The target is a TetR/AcrR family transcriptional regulator from Klebsiella pneumoniae, or possibly one domain of it: MARPTLHDKSETLGRAIHVFWRKGFSNTSIKDLEMALDMRPGSIYASFDSKAGLFTQALSVYATHQADKTRSVIQAQQNPLDGLLTLLCCFAQEKPDGQPSYACFLVKSLLEMENDEGEMKNLIRQHLLTMESIFGEYFQ

The starting design is a 68-residue minibinder: PSLEGLSPRERAQVLRRRLVARLDEEARRVLATEPDGREKFRRLYRIYLRAAGADIPGARERIIRIFQ

The site is largely helical and hydrophobic. The binder's first helix lies along target Leu81, Leu85 and Phe91, and its second helix reaches from Phe91 to Phe135 and Phe139. A loop and the third helix meet the target around Tyr102, Leu111, Glu114 and Leu128. All structures and outcomes here are model predictions, and none comes from an experiment. Each step changes the binder and is compared with the baseline, the best design up to that point.

## Step 1: Positions 41 and 52

Changing phenylalanine 41 and alanine 52 to tyrosine makes binding less likely, by the model. In the baseline, these second-helix residues rest against target Phe135 and Phe91, respectively. The variant cannot be placed reliably, so crowding at either position is only a possibility.

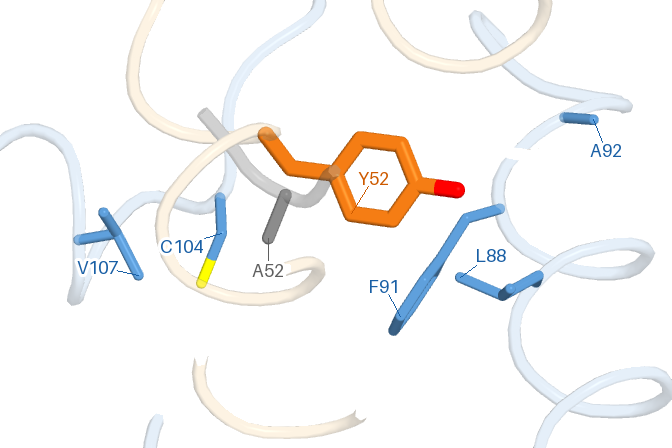
Alanine 52 to tyrosine near target Phe91 and Cys104, with the old side chain gray, the new one orange and target residues blue. Throughout, dashed lines are the polar contacts of just the one model drawn; a bond that most other predictions lack is treated as absent in the text.

## Step 2: The second helix

Phenylalanine 41 to lysine, arginine 42 to tyrosine and leucine 49 to valine together lower the predicted likelihood of binding. Again the binding arrangement is uncertain. The latter two positions had only marginal contacts, so suspicion falls on the charge introduced beside target Phe135 and Phe139.

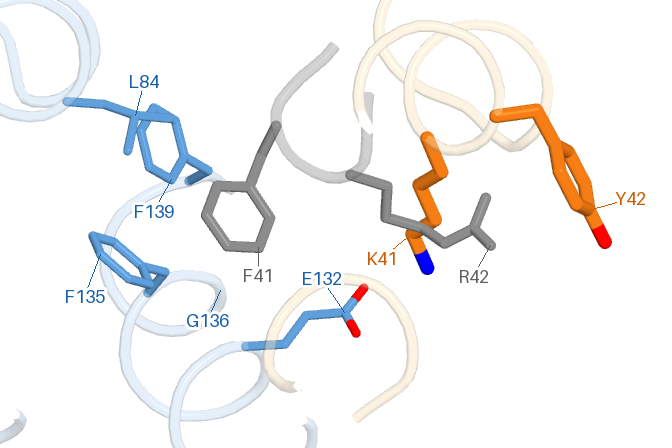
Phenylalanine 41 to lysine and arginine 42 to tyrosine, laid onto the earlier design's pose near target Glu132, Phe135 and Phe139.

## Step 3: Positions 16, 56 and 66

With arginine 16 to glutamate, isoleucine 56 to valine and isoleucine 66 to phenylalanine, the model finds binding less likely. Binder Arg16 had hydrogen-bonded to the target's Phe91 backbone, while the isoleucines lay against target Leu111 and Leu110. Without a dependable structure, the cause remains open.

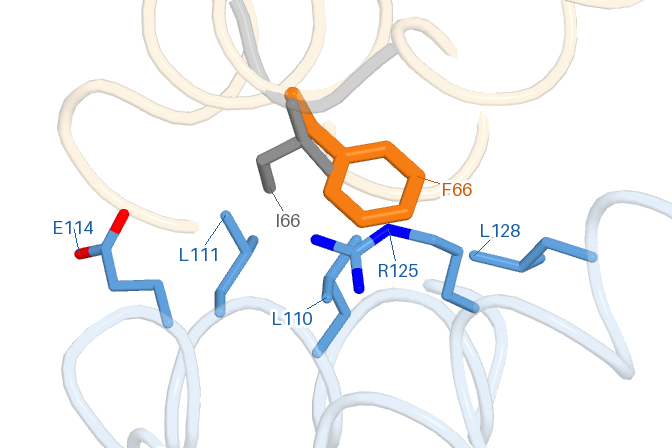
Isoleucine 66 to phenylalanine near target Leu110 and Arg125.

## Step 4: Position 41

Phenylalanine 41 to valine makes the design far more likely to bind, by the model. Valine keeps the contacts with target Phe135, Gly136 and Phe139 and exchanges Glu132 for Gln140. Elsewhere, binder Gln13 and Arg16 gain hydrogen bonds to the target's Ala92 backbone and Tyr102. A compact hydrophobic side chain probably lets the whole binder seat better. This variant becomes the baseline.

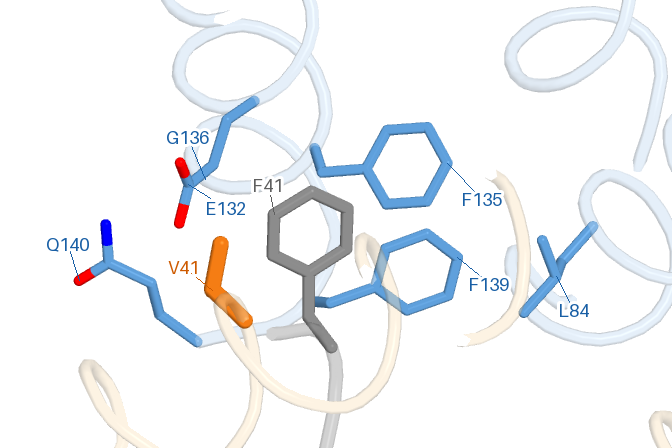
Phenylalanine 41 to valine beside target Phe135, Gly136, Phe139 and Gln140.

## Step 5: Positions 24 and 40

Aspartate 24 to methionine and lysine 40 to arginine raise the predicted likelihood of binding. On the first helix, methionine extends the aspartate's contact with target Leu85 to Leu88 and Cys89, replacing a charge on a nonpolar surface. Arginine hydrogen-bonds to the backbone of target Phe139, which lysine only grazed. Either could account for the gain, and both are carried forward.

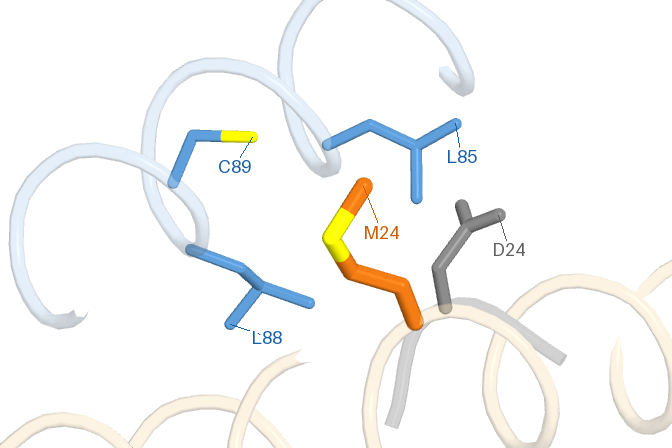
Aspartate 24 to methionine against target Leu85, Leu88 and Cys89.

## Step 6: Position 62

Arginine 62 to glutamate leaves the design less likely to bind, by the model. This third-helix arginine formed a salt bridge with target Glu114 and a hydrogen bond to the Leu111 backbone. Glutamate loses both and brings a like charge close to Glu114. A new salt bridge with target Lys121 apparently does not compensate.

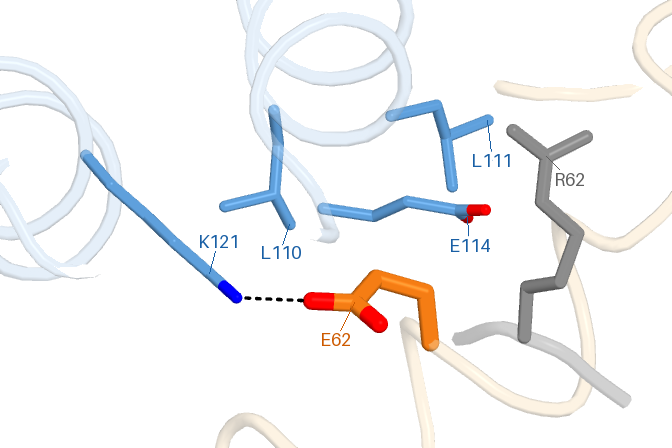
Arginine 62 to glutamate near target Glu114 and Lys121.

## Step 7: Position 13

Glutamine 13 to methionine has no clear effect on predicted binding. In this baseline, the first-helix glutamine only brushes target Glu94 and Tyr102, and methionine finds no lasting partner. Little seems to be at stake, and the baseline stays.

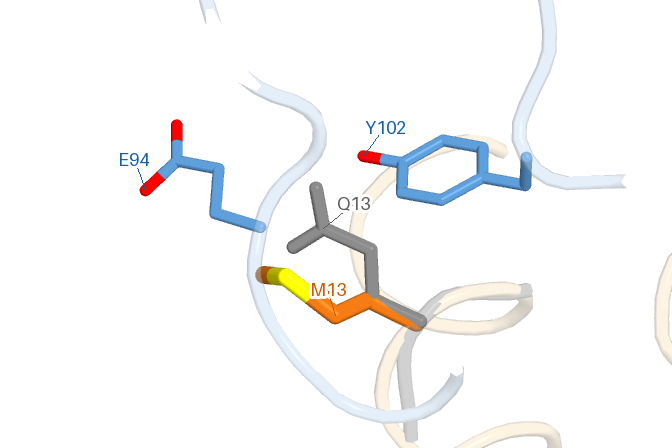
Glutamine 13 to methionine near target Glu94 and Tyr102.

## Step 8: Positions 17 and 20

After arginine 17 to glutamate and valine 20 to isoleucine, the model rates binding about as likely as before. Glutamate largely gives up arginine's contact with target Ala92, while isoleucine meets target Leu88, Phe91 and Ala92 just as valine did. The hydrophobic packing survives, but neither change is retained.

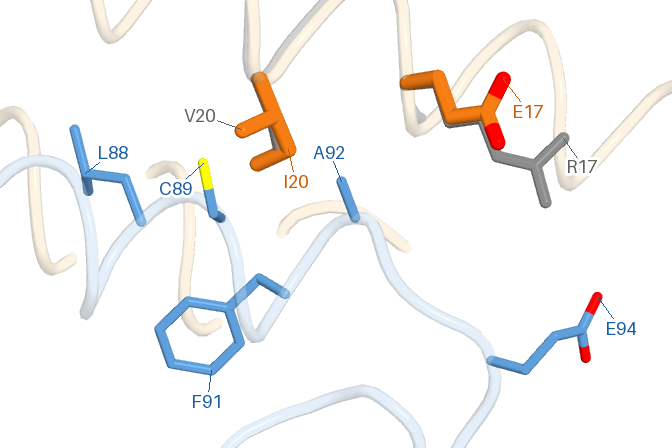
Valine 20 to isoleucine and arginine 17 to glutamate near target Leu88, Phe91, Ala92 and Glu94.

## Step 9: Position 20

Binding becomes far less likely, by the model, on changing valine 20 to tryptophan. The new ring hydrogen-bonds to the target's Phe91 backbone, but binder Arg16 loses its own bond there. Target Leu88 also loses contact with both position 20 and binder Tyr48. A space that accepts valine or isoleucine appears too small for tryptophan.

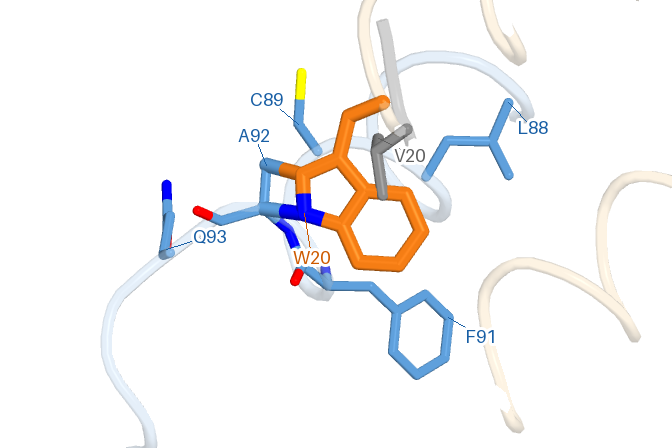
Valine 20 to tryptophan near target Leu88, Phe91 and Ala92.

## Step 10: Position 52

Alanine 52 to glycine sharply reduces the predicted likelihood of binding. The backbone hydrogen bond with target Cys104 persists, but the methyl group touching target Phe91 is gone, and binder Val20 loses Phe91 too. In this baseline, the methyl may help organize the surrounding packing, and glycine also tends to loosen helices.

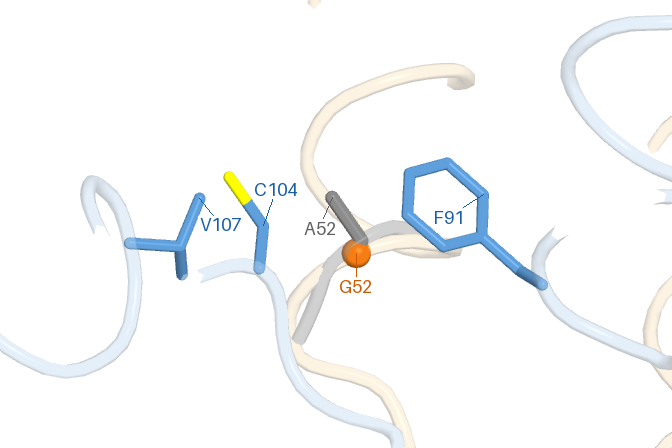
Alanine 52 to glycine beside target Phe91, Cys104 and Val107.

## Step 11: Position 59

With alanine 59 to methionine, the design is about as likely to bind, by the model. The longer side chain reaches from the third helix to target Val107 and Leu111, but binder Arg62 loses its hydrogen bond to Leu111, and Ile56 leaves target Lys108. Gains and losses may cancel, and the baseline is kept.

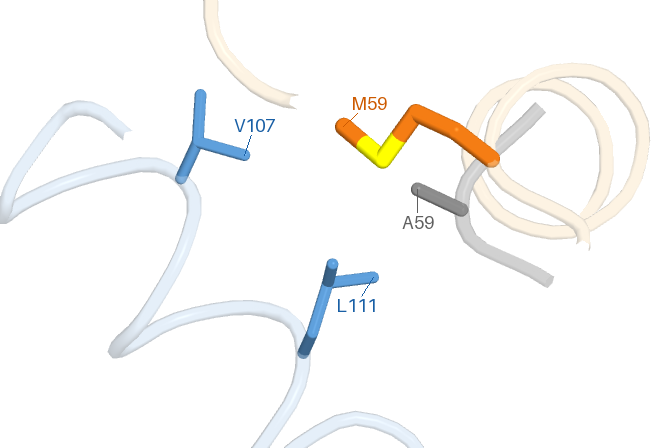
Alanine 59 to methionine near target Val107 and Leu111.

## Step 12: Positions 20, 31 and 50

Valine 20 to isoleucine, leucine 31 to alanine and arginine 50 to isoleucine make binding more likely, by the model. Their own contacts do not explain why: positions 20 and 31 keep the same target partners, and position 50 has no steady partner before or after. However, binder Arg16 and Arg17 gain hydrogen bonds to the target's Ala92 backbone, and binder Arg28 reaches target Leu85, suggesting that the first helix settles differently. All three changes enter the baseline.

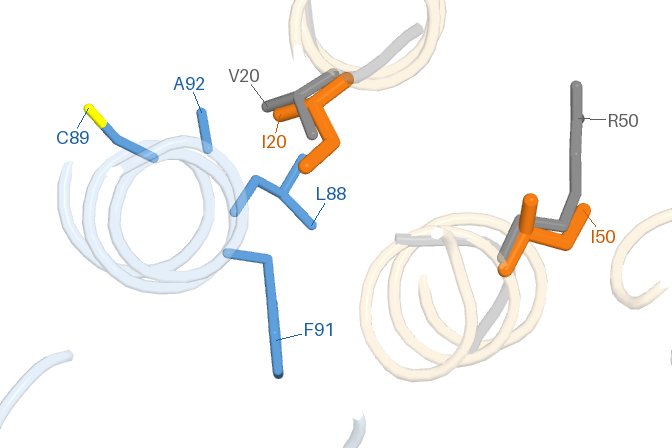
Valine 20 to isoleucine and arginine 50 to isoleucine, with target Leu88, Phe91 and Ala92.

## Step 13: Positions 24, 51 and 63

The model judges binding far less likely after methionine 24 to proline, alanine 51 to valine and isoleucine 63 to arginine. Proline nearly abandons target Leu85 and Leu88. Valine gains packing against Leu88, while arginine loses isoleucine's faint contact with target Val107 and Leu111. Proline may distort the first helix, since binder Arg17 also leaves target Ala92, but its effect is not isolated.

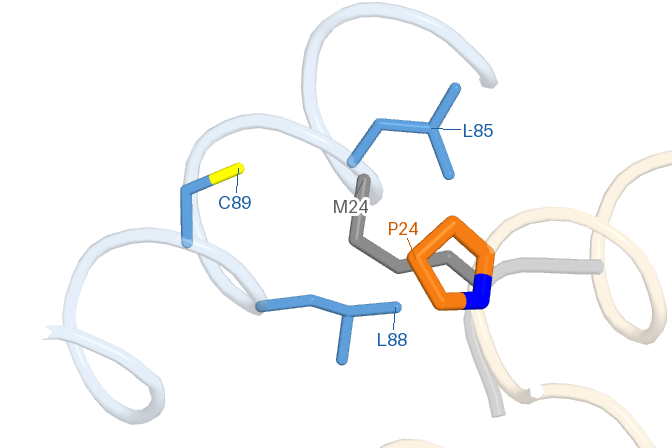
Methionine 24 to proline near target Leu85 and Leu88.

## Step 14: Positions 23, 41 and 49

Leucine 23 to alanine, valine 41 to alanine and leucine 49 to glutamine leave predicted binding essentially unchanged. Positions 23 and 49 remain marginal, and Ala41 keeps only target Phe139 among valine's partners. Avoiding bulk at position 41 may therefore matter more than filling the space. The baseline stands.

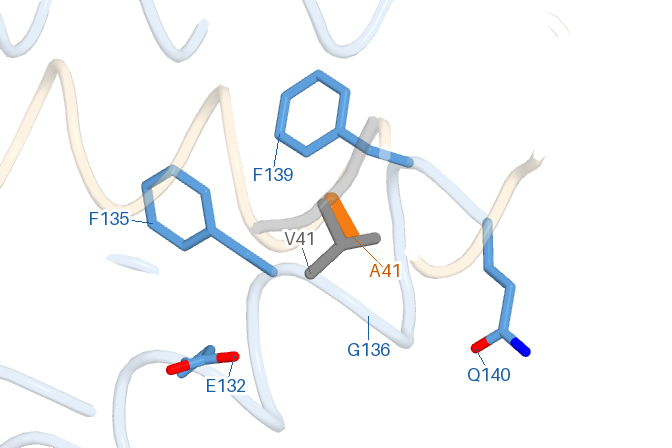
Valine 41 to alanine near target Phe135 and Phe139.

## Step 15: Positions 9, 23 and 53

Arginine 9 to histidine, leucine 23 to aspartate and glycine 53 to glutamine yield a design less likely to bind, by the model. Histidine stays peripheral, and glutamine gains packing against target Val107, but binder Ile47 loses target Leu88. Aspartate's charge near Leu88 is a plausible cost, though the contacts do not single it out.

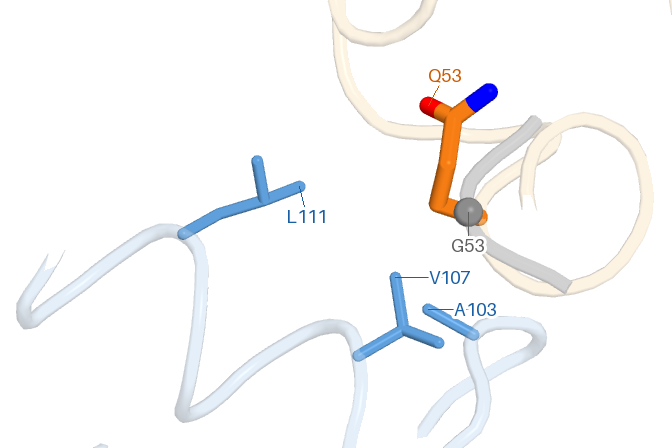
Glycine 53 to glutamine near target Ala103, Val107 and Leu111.

## Step 16: Positions 31, 52 and 53

Alanine 31 to isoleucine, alanine 52 to tyrosine and glycine 53 to phenylalanine greatly lower the predicted likelihood of binding. Each finds a new target partner: Phe139, Gln66 and Leu111, respectively. Yet the backbone hydrogen bond with target Cys104 disappears, and binder Tyr48 and Asp55 lose target Leu88 and Tyr102. The adjacent rings may wedge the second helix out of place.

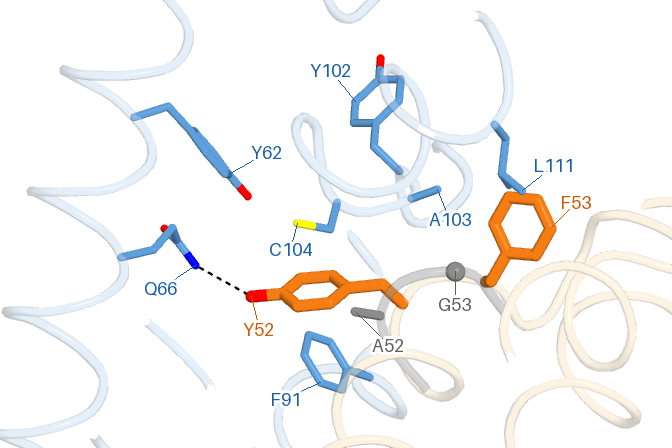
Alanine 52 to tyrosine and glycine 53 to phenylalanine among target Gln66, Phe91, Cys104 and Leu111.

## Step 17: Positions 15 and 17

Changing leucine 15 and arginine 17 to lysine makes little difference to predicted binding. Position 15 stays clear of the target. Lys17 still touches target Ala92 but lacks arginine's hydrogen bond there and its salt bridge with target Glu94, so these seem dispensable. The baseline is unchanged.

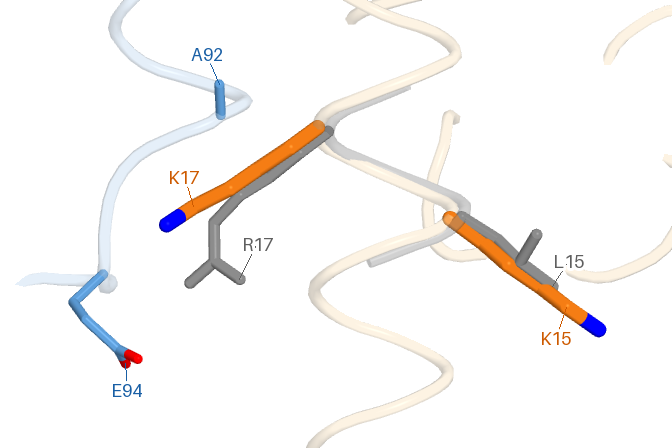
Arginine 17 to lysine and leucine 15 to lysine, with target Ala92 and Glu94.

## Step 18: Positions 20, 52 and 55

Isoleucine 20 to valine, alanine 52 to glycine and aspartate 55 to glutamate leave binding about as likely, by the model. Positions 20 and 55 keep their partners. Glycine again preserves the bond to target Cys104 and loses Phe91, but here Val20 holds on to Phe91 and binder Ala51 gains it. That may explain the contrast with step 10, and suggests that glycine's cost depends on its surroundings. None of these changes is kept.

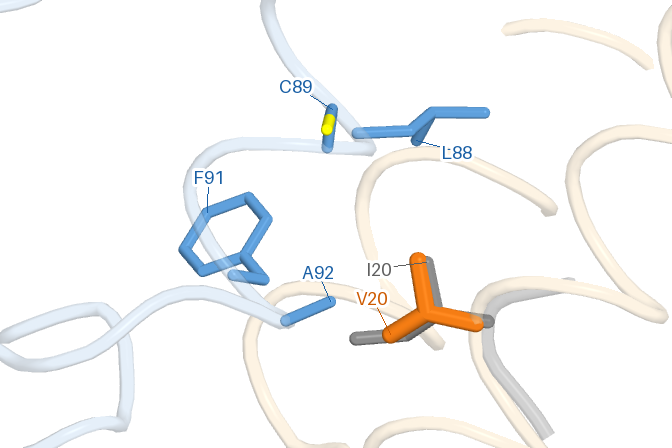
Isoleucine 20 to valine against target Leu88, Phe91 and Ala92.

## Step 19: Position 67

Phenylalanine 67 to arginine leaves the model's assessment of binding much the same. Near the end of the third helix, packing against target Leu110 and Leu128 gives way to a salt bridge with target Glu132. The exchange appears roughly even, and the baseline remains.

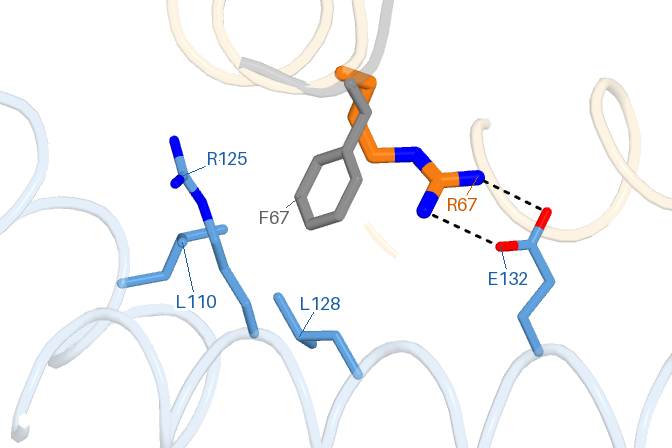
Phenylalanine 67 to arginine near target Leu110, Leu128 and Glu132.

## What the target wants

The best design is the baseline from step 12: PSLEGLSPRERAQVLRRRLIARLMEEARRVAATEPDGRERVRRLYRIYLIAAGADIPGARERIIRIFQ

It combines Ile20, Met24, Ala31, Arg40, Val41 and Ile50. The model places it confidently and finds it far more likely to bind than the starting design.

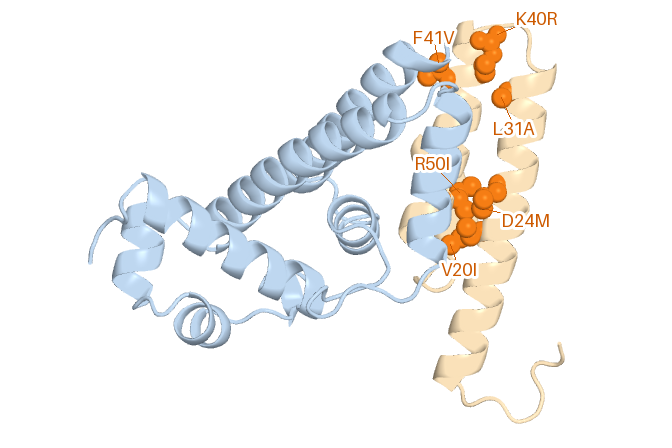
The final complex, with the target pale blue, the binder pale orange and side chains that differ from the start as orange spheres.

The predictions favor a close-fitting hydrophobic interface. Binder position 41 suits a small nonpolar side chain against target Phe135 and Phe139. Position 20 suits valine or isoleucine against target Leu88, Phe91 and Ala92, with methionine at 24 alongside. Alanine is the safest choice at 52, where the backbone meets target Cys104. Binder Leu44, Tyr45 and Tyr48 also carry the interface, although no step changes them.

Around this core, the predictions favor arginine at 62, facing target Glu114. The best design also uses Arg16 and Arg40 to bond with the target backbone, though neither is tested alone. Positions 13, 15, 17, 59 and 67 appear more tolerant. The choices to avoid are large rings at 20 or 41 and negative charge at 62 and, on the evidence of combined changes only, proline at 24, lysine at 41 and bulk at 52 and 53.